The target is a bacterial YdhG-like domain-containing protein.

Target sequence: MEEYQNIDEYINQFSGITKERLIAIRALVKEIAPEATEKISYGIPTFYLNGNLVHFAGYKTHIGFYPAQKVWLPF

Starting minibinder sequence: SPEEEAEEAAAIKAAVEEAEEAGAEVIPIFEEVRVNPKLQRRVVRRAINFTKKQAKKGRKAVVISKLIPNN

The two are predicted to dock like this:
């Protein structure tokens, strides 16, 4: 399975609405956390800031969005 | 698709294991949200702002969100 070197390469495999939404997520995270480092972890886009900040990925029917959040979140 | 489900499960498993290695008690939280571009920005901004703040140590959650595009 091919590995991507960066988030640009990863996003370029997509088209249509999925690609637009991935671009939007990447841009917004860069705006909110400009000090975060972009990388690929586990084959998917990742932002790192004192530990993993968020992973995200494109799928045929949805976007996977996996932020690390604190315990007080509702269950 | 089964292949896509397996890929997503592997990514989630890896994120959970990484958080556990960092000493966090991990509670997976699953949600599905239908989003237009405006709502997507709100969901993402809220999540990143919260995560970025580096709150005091405690239990961490890995939130597994399926953001389903709508028109």
């Amino acid at each position: 399975m091919e590995e991507y070197q960066n988030i640009d390469e990863y996003i370029n495999q997509f088209s249509g609405i999925t690609k637009e939404r991935l671009i939007a997520i990447r841009a917004l995270v860069k705006e909110i956390a400009p000090e975060a480092t972009e990388k690929i972890s586990y084959g998917i886009p990742t932002f790192y800031l004192n530990g993993n900040l968020v992973h995200f990925a494109g799928y045929k029917t949805h976007i996977g969005f996996y932020p690390a959040q604190k315990v007080w979140l509702p269950f | 698709s089964p292949e896509e489900e397996a890929e997503e499960a592997a990514a989630i498993k890896a994120a959970v294991e990484e958080a556990e290695e960092a000493g966090a008690e991990v509670i997976p939280i699953f949600e599905e949200v239908r989003v237009n571009p405006k709502l997507q920005r709100r969901v993402v901004r809220r999540a990143i702002n919260f995560t970025k703040k580096q709150a005091k140590k405690g239990r961490k959650a890995v939130v597994i969100s399926k953001l389903i595009p709508n028109n």

All structures and binding outcomes here were predicted by a model, and none was measured in an experiment.

## Design 1: Glu8

The starting design served as the baseline. Binder Glu8, in the first helix, lay against target Tyr59 and hydrogen-bonded to target His62 and Tyr66. Changing Glu8 to Ser had a strongly negative predicted effect, and the model could not place the binder reliably. Serine was probably too short to reach those partners.

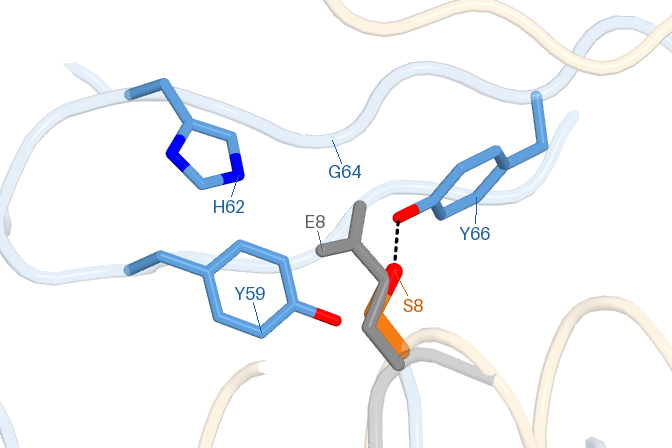
Binder Glu8 (old side chain, gray) to Ser (new, orange), with target Tyr59, His62, Gly64 and Tyr66 in blue. In every panel, a dashed line is a polar contact in that particular model; the text goes by what most predictions agree on, which may be fewer bonds.

## Design 2: Ala14

On the same helix, Ala14 rested against target Tyr42. Ala14 to Arg ranked far lower, with no dependable complex. A long, charged side chain may have suited this aromatic contact poorly.

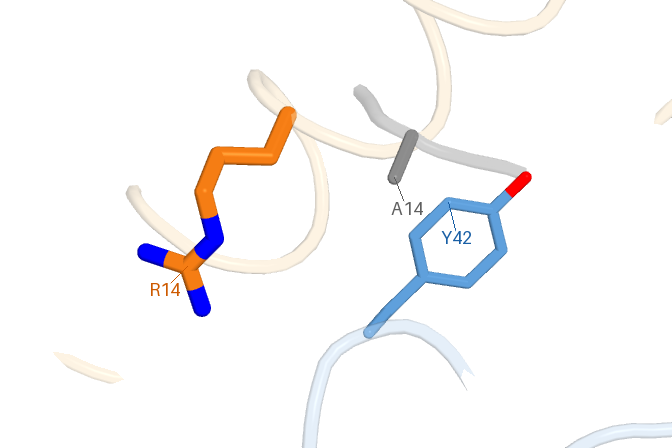
Binder Ala14 to Arg, beside target Tyr42.

## Design 3: Arg45

Arg45 to Gln altered a second-helix residue that covered target Leu28 and Ile32 and formed a salt bridge with target Glu31. Predicted affinity was lower and the pose uncertain. Neutral glutamine could not preserve the charge pairing, a likely cost.

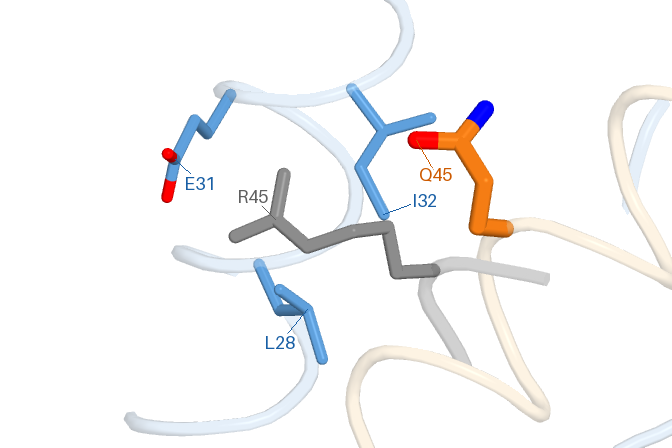
Binder Arg45 to Gln, with target Leu28, Glu31 and Ile32.

## Design 4: Val35 and Ser65

This design combined Val35 to Glu with Ser65 to Trp. The binder's Val35 backbone had hydrogen-bonded to target Arg21, while its Ser65, in the second strand, had touched target Phe65 and paired with its backbone. The combination was predicted to impair binding severely and gave no trustworthy pose. The added charge or the bulky ring could have been responsible.

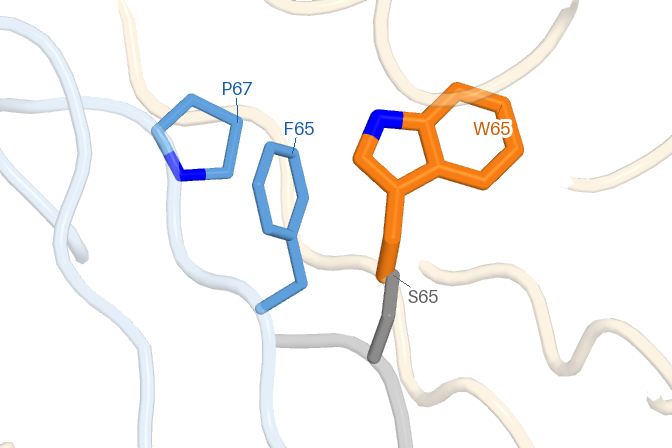
Binder Ser65 to Trp, with target Phe65 and Pro67.

## Design 5: Ala55

Binder Ala55, in the second helix, sat against target Lys70. With Ala55 to Leu, the design was much less likely to bind, by the model, and its placement was unresolved. Leucine may have needed more room than the site offered.

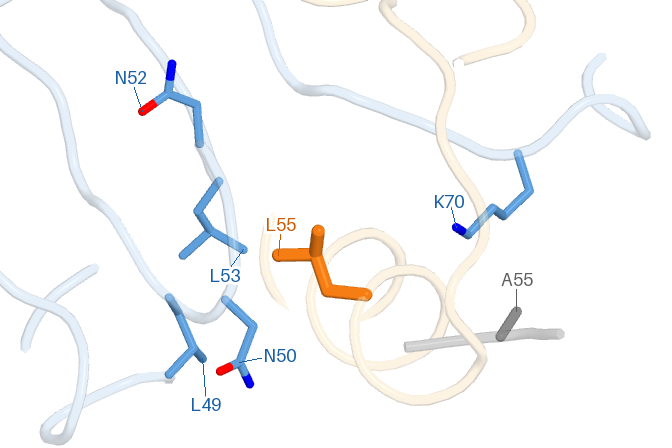
Binder Ala55 to Leu, laid onto the earlier pose, with target Leu49, Asn50, Asn52, Leu53 and Lys70.

## Design 6: Asn36

Asn36 to Asp added negative charge to a binder loop that only grazed target Arg21 at this position. The design ranked far lower and lacked a reliable pose. So faint a contact did not explain the drop, especially with an opposite charge nearby.

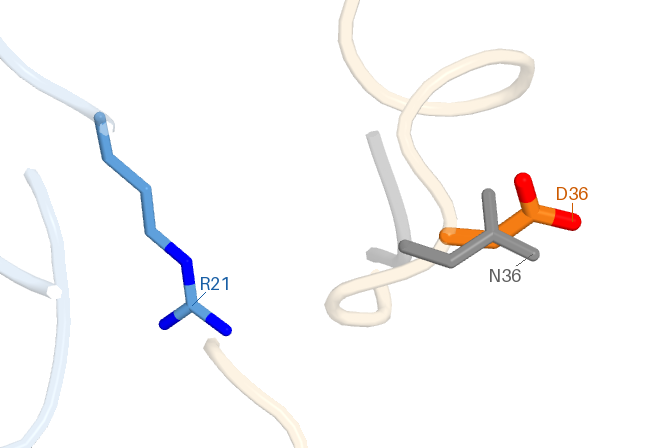
Binder Asn36 to Asp, near target Arg21.

## Design 7: Glu8

Glu8 to Leu put a hydrophobic group in place of the binder carboxylate beside target Tyr59, His62 and Tyr66. Predicted affinity was much lower, with no settled arrangement of the chains. Taken with serine, this suggested that the site needed both reach and hydrogen-bond acceptors.

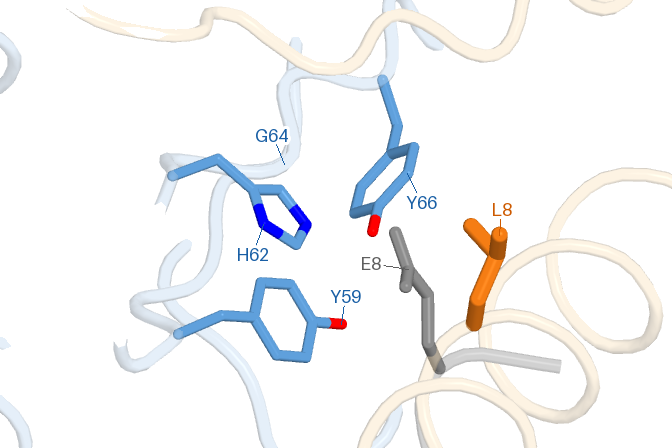
Binder Glu8 to Leu, among target Tyr59, His62, Gly64 and Tyr66.

## Design 8: Ile27

Ile27 to Val shortened a binder loop residue that brushed target Val71. The predicted effect was negative, and the docking was doubtful. That marginal contact offered no clear explanation.

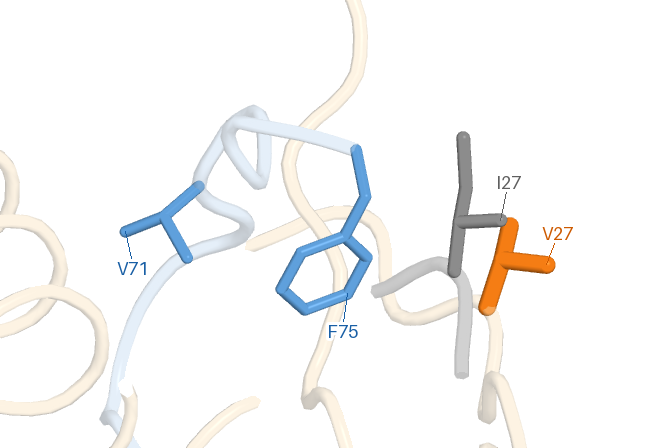
Binder Ile27 to Val, near target Val71 and Phe75.

## Design 9: Leu67

In the second strand, binder Leu67 paired with the backbone of target Ile63 and leaned on target Phe65. Leu67 to Glu was predicted to impair binding greatly, leaving no credible pose. Burying a carboxylate against hydrophobic residues was probably costly.

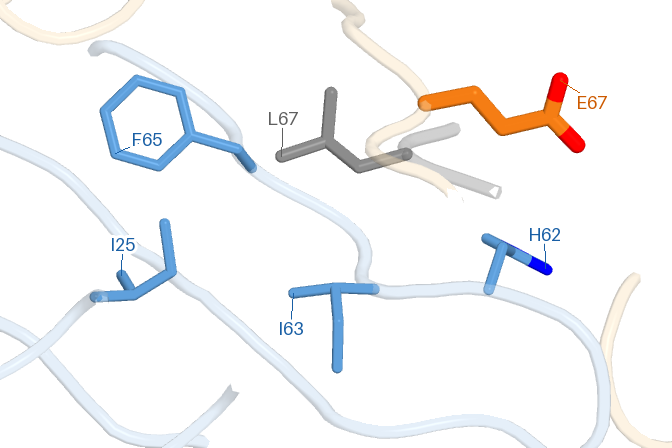
Binder Leu67 to Glu, with target Ile25, His62, Ile63 and Phe65.

## Design 10: Glu7 and Ala15

Glu7 to Arg and Ala15 to Glu were made together in the first helix. Glu7 had skimmed target Met1 and Tyr59, and Ala15 had skimmed target Tyr42 and His55. The design ranked far lower and could not be positioned with confidence. These light contacts did not reveal which change mattered, or why.

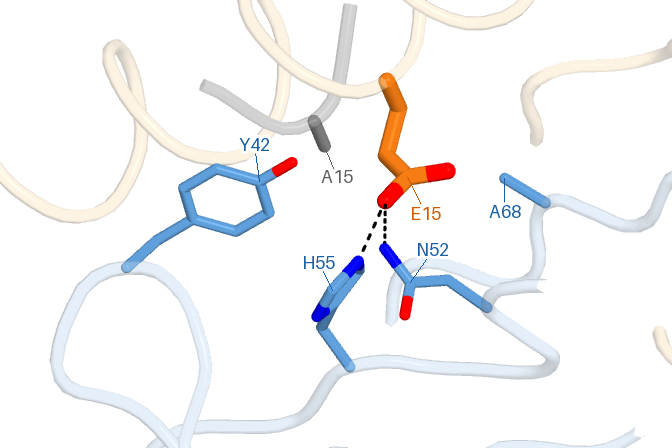
Binder Ala15 to Glu, with target Tyr42, Asn52, His55 and Ala68.

## Design 11: Ala61

Binder Ala61, in the second strand, hydrogen-bonded backbone to backbone with target Gln69. Ala61 to Trp gave lower predicted affinity. The ring contacted target Ala68 and Gln69, but the backbone bond disappeared, as did the bond from binder Glu18 to target Asn52. Its bulk may have disturbed the strand pairing.

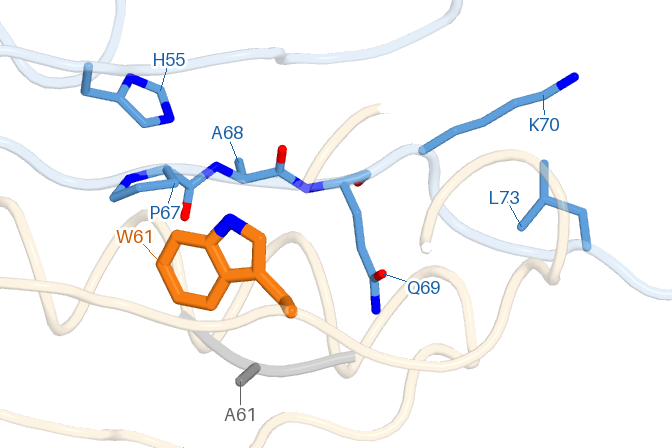
Binder Ala61 to Trp, with target His55, Pro67, Ala68, Gln69, Lys70 and Leu73.

## Design 12: Ser65

Ser65 to Val altered the binder strand where it touched and paired with target Phe65. The predicted effect was positive, and this design became the baseline. Valine kept the backbone bond, though not the packing contact. Binder Ile48 moved from target Val29 and Val54 onto Phe65, and binder Arg41 gained a salt bridge with target Glu31. Compact, beta-branched valine favors strands and may have steadied this one.

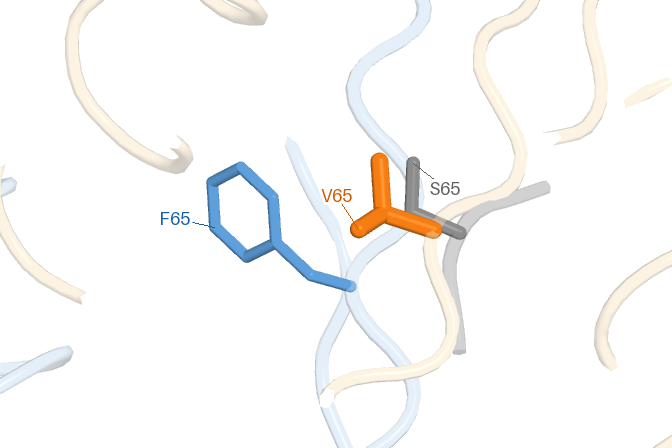
Binder Ser65 to Val, beside target Phe65.

## Design 13: Glu18

Glu18 to Lys reversed the charge of a first-helix residue that touched and hydrogen-bonded to target Asn52. The model judged the design far less likely to bind than the new baseline. The pose shifted, lysine lay against target Tyr42, and binder Val35 and Pro37 lost target Arg21. The glutamate's hydrogen bonding had probably helped position the binder.

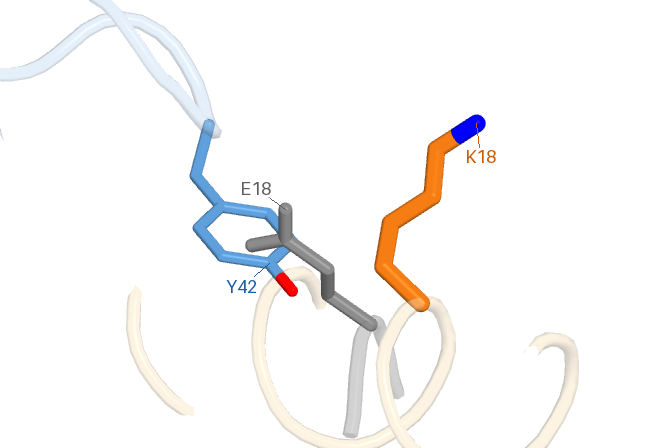
Binder Glu18 to Lys beside target Tyr42, with the old binder laid onto the new pose.

## Design 14: Leu67

Binder Leu67 now both paired with and rested on target Ile63. For Leu67 to Gln, predicted affinity was far lower and no convincing complex emerged. Since neutral glutamine fared poorly like glutamate, the likely problem was lost hydrophobic packing rather than charge alone.

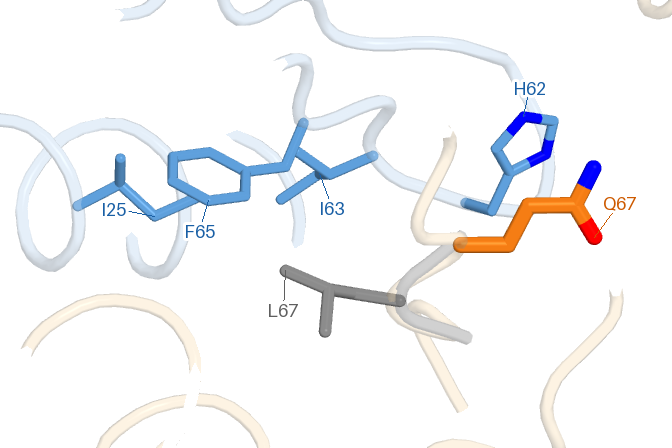
Binder Leu67 to Gln, with target Ile25, His62, Ile63 and Phe65.

## Design 15: Ala14

Ala14 to Leu enlarged the binder side chain facing target Tyr42. The predicted effect was essentially neutral, so the baseline stood. Leucine retained the tyrosine contact. The site apparently tolerated some hydrophobic bulk, suggesting that arginine's problem was its charge or greater length.

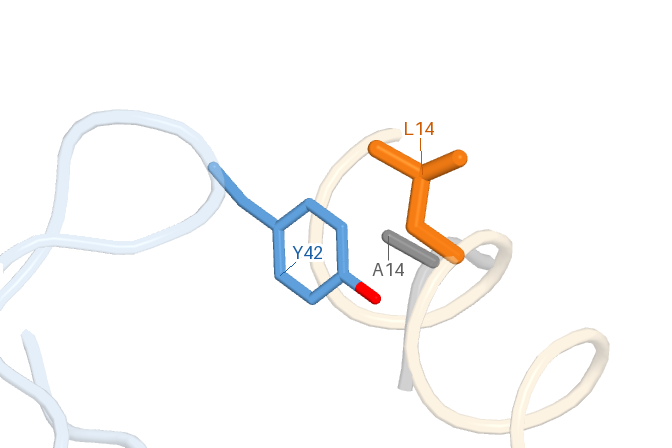
Binder Ala14 to Leu, beside target Tyr42.

## Design 16: Thr51

Thr51, in the second helix, touched target Gln69. Thr51 to Val, which swapped a hydroxyl for a methyl, was predicted to improve binding and was carried forward. Valine kept the Gln69 contact and added target Pro67 and Trp72, while binder Val65 settled against target Phe65. A nonpolar side chain of similar shape probably suited those rings better.

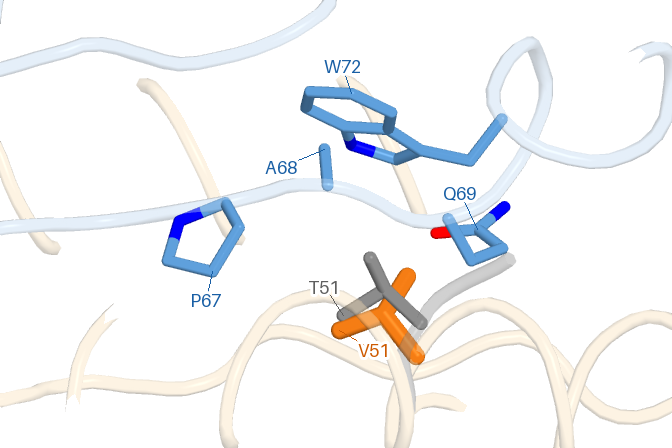
Binder Thr51 to Val, with target Pro67, Ala68, Gln69 and Trp72.

## Design 17: Pro37 and Lys60

Pro37 to Arg was paired with Lys60 to Pro. Pro37, in the second helix, had contacted target Arg21, while Lys60, in a loop, had touched target Gln69 and sat near the like charge of target Lys70. The design ranked higher and became the baseline.

Arg37 formed a salt bridge with target Glu20, although it also lay close to positive Arg21. Pro60 rested on Lys70, which gained a salt bridge with binder Glu21. Better charge matching at either site could have helped, but neither change was tested alone.

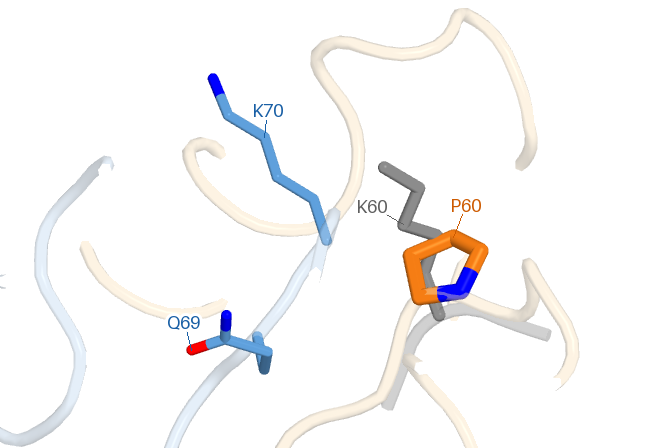
Binder Lys60 to Pro, with target Gln69 and Lys70.

## Design 18: Ala61

Ala61 to Asp placed a charge on the binder residue paired with the backbone of target Gln69. The predicted effect was strongly negative. Aspartate kept that bond and touched target Lys70, but binder Glu18 lost target Asn52 and binder Glu8 no longer packed against target His62. As with tryptophan, a side chain larger than alanine seemed to unsettle contacts elsewhere.

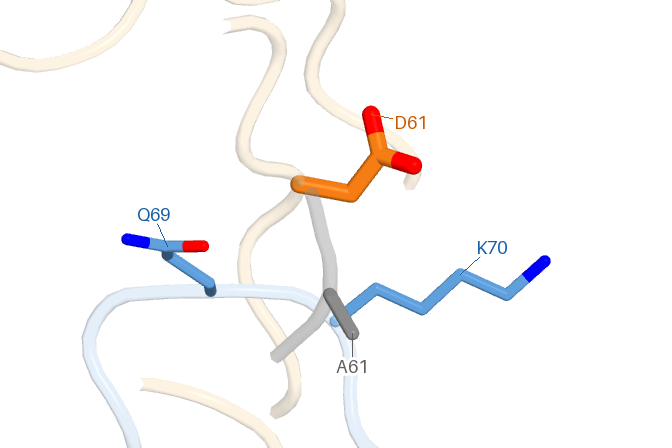
Binder Ala61 to Asp, with target Gln69 and Lys70.

## What the predictions favored

Design 17 was the best overall, carrying Pro37 to Arg, Thr51 to Val, Lys60 to Pro and Ser65 to Val. It ranked far higher than the start, with a confidently modelled interface.

Final sequence: SPEEEAEEAAAIKAAVEEAEEAGAEVIPIFEEVRVNRKLQRRVVRRAINFVKKQAKKGRPAVVIVKLIPNN

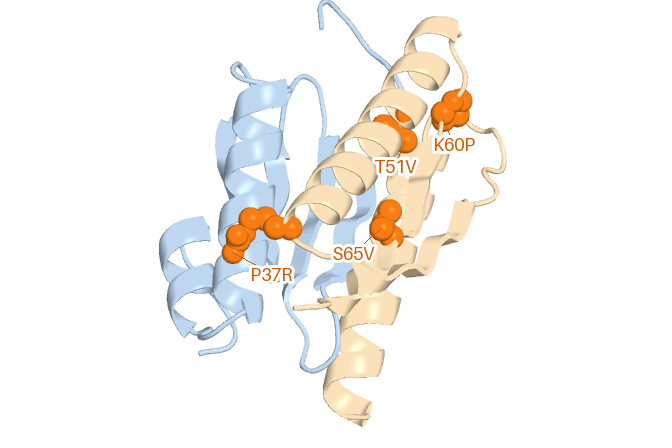
The final complex, with the target pale blue, the binder pale orange and side chains that differ from the start as orange spheres.

The predictions favored a binder strand whose residues 61, 63, 65 and 67 paired with the backbones of target Gln69, Pro67, Phe65 and Ile63. It did best with small alanine at 61, valine at 65 and hydrophobic leucine at 67. In the second helix, nonpolar Val51 suited target Pro67, while Val44 and Ile48, never varied, covered target Leu28, Ile32 and Phe65.

Around this core, the model favored specific polar partners: binder Glu8 for target His62 and Tyr66, Glu18 for target Tyr42, Asn52 and His55, and Arg45 for target Glu31. Arg37 and Pro60 were supported only as a pair. Alanine or leucine served at binder position 14, against target Tyr42.

The changes to avoid, by these predictions, were removing those polar partners, putting polar residues at 67 or arginine at 14, and enlarging the alanines at 55 or 61. Even the peripheral Ile27 and Asn36 were better left unchanged than given a close substitute.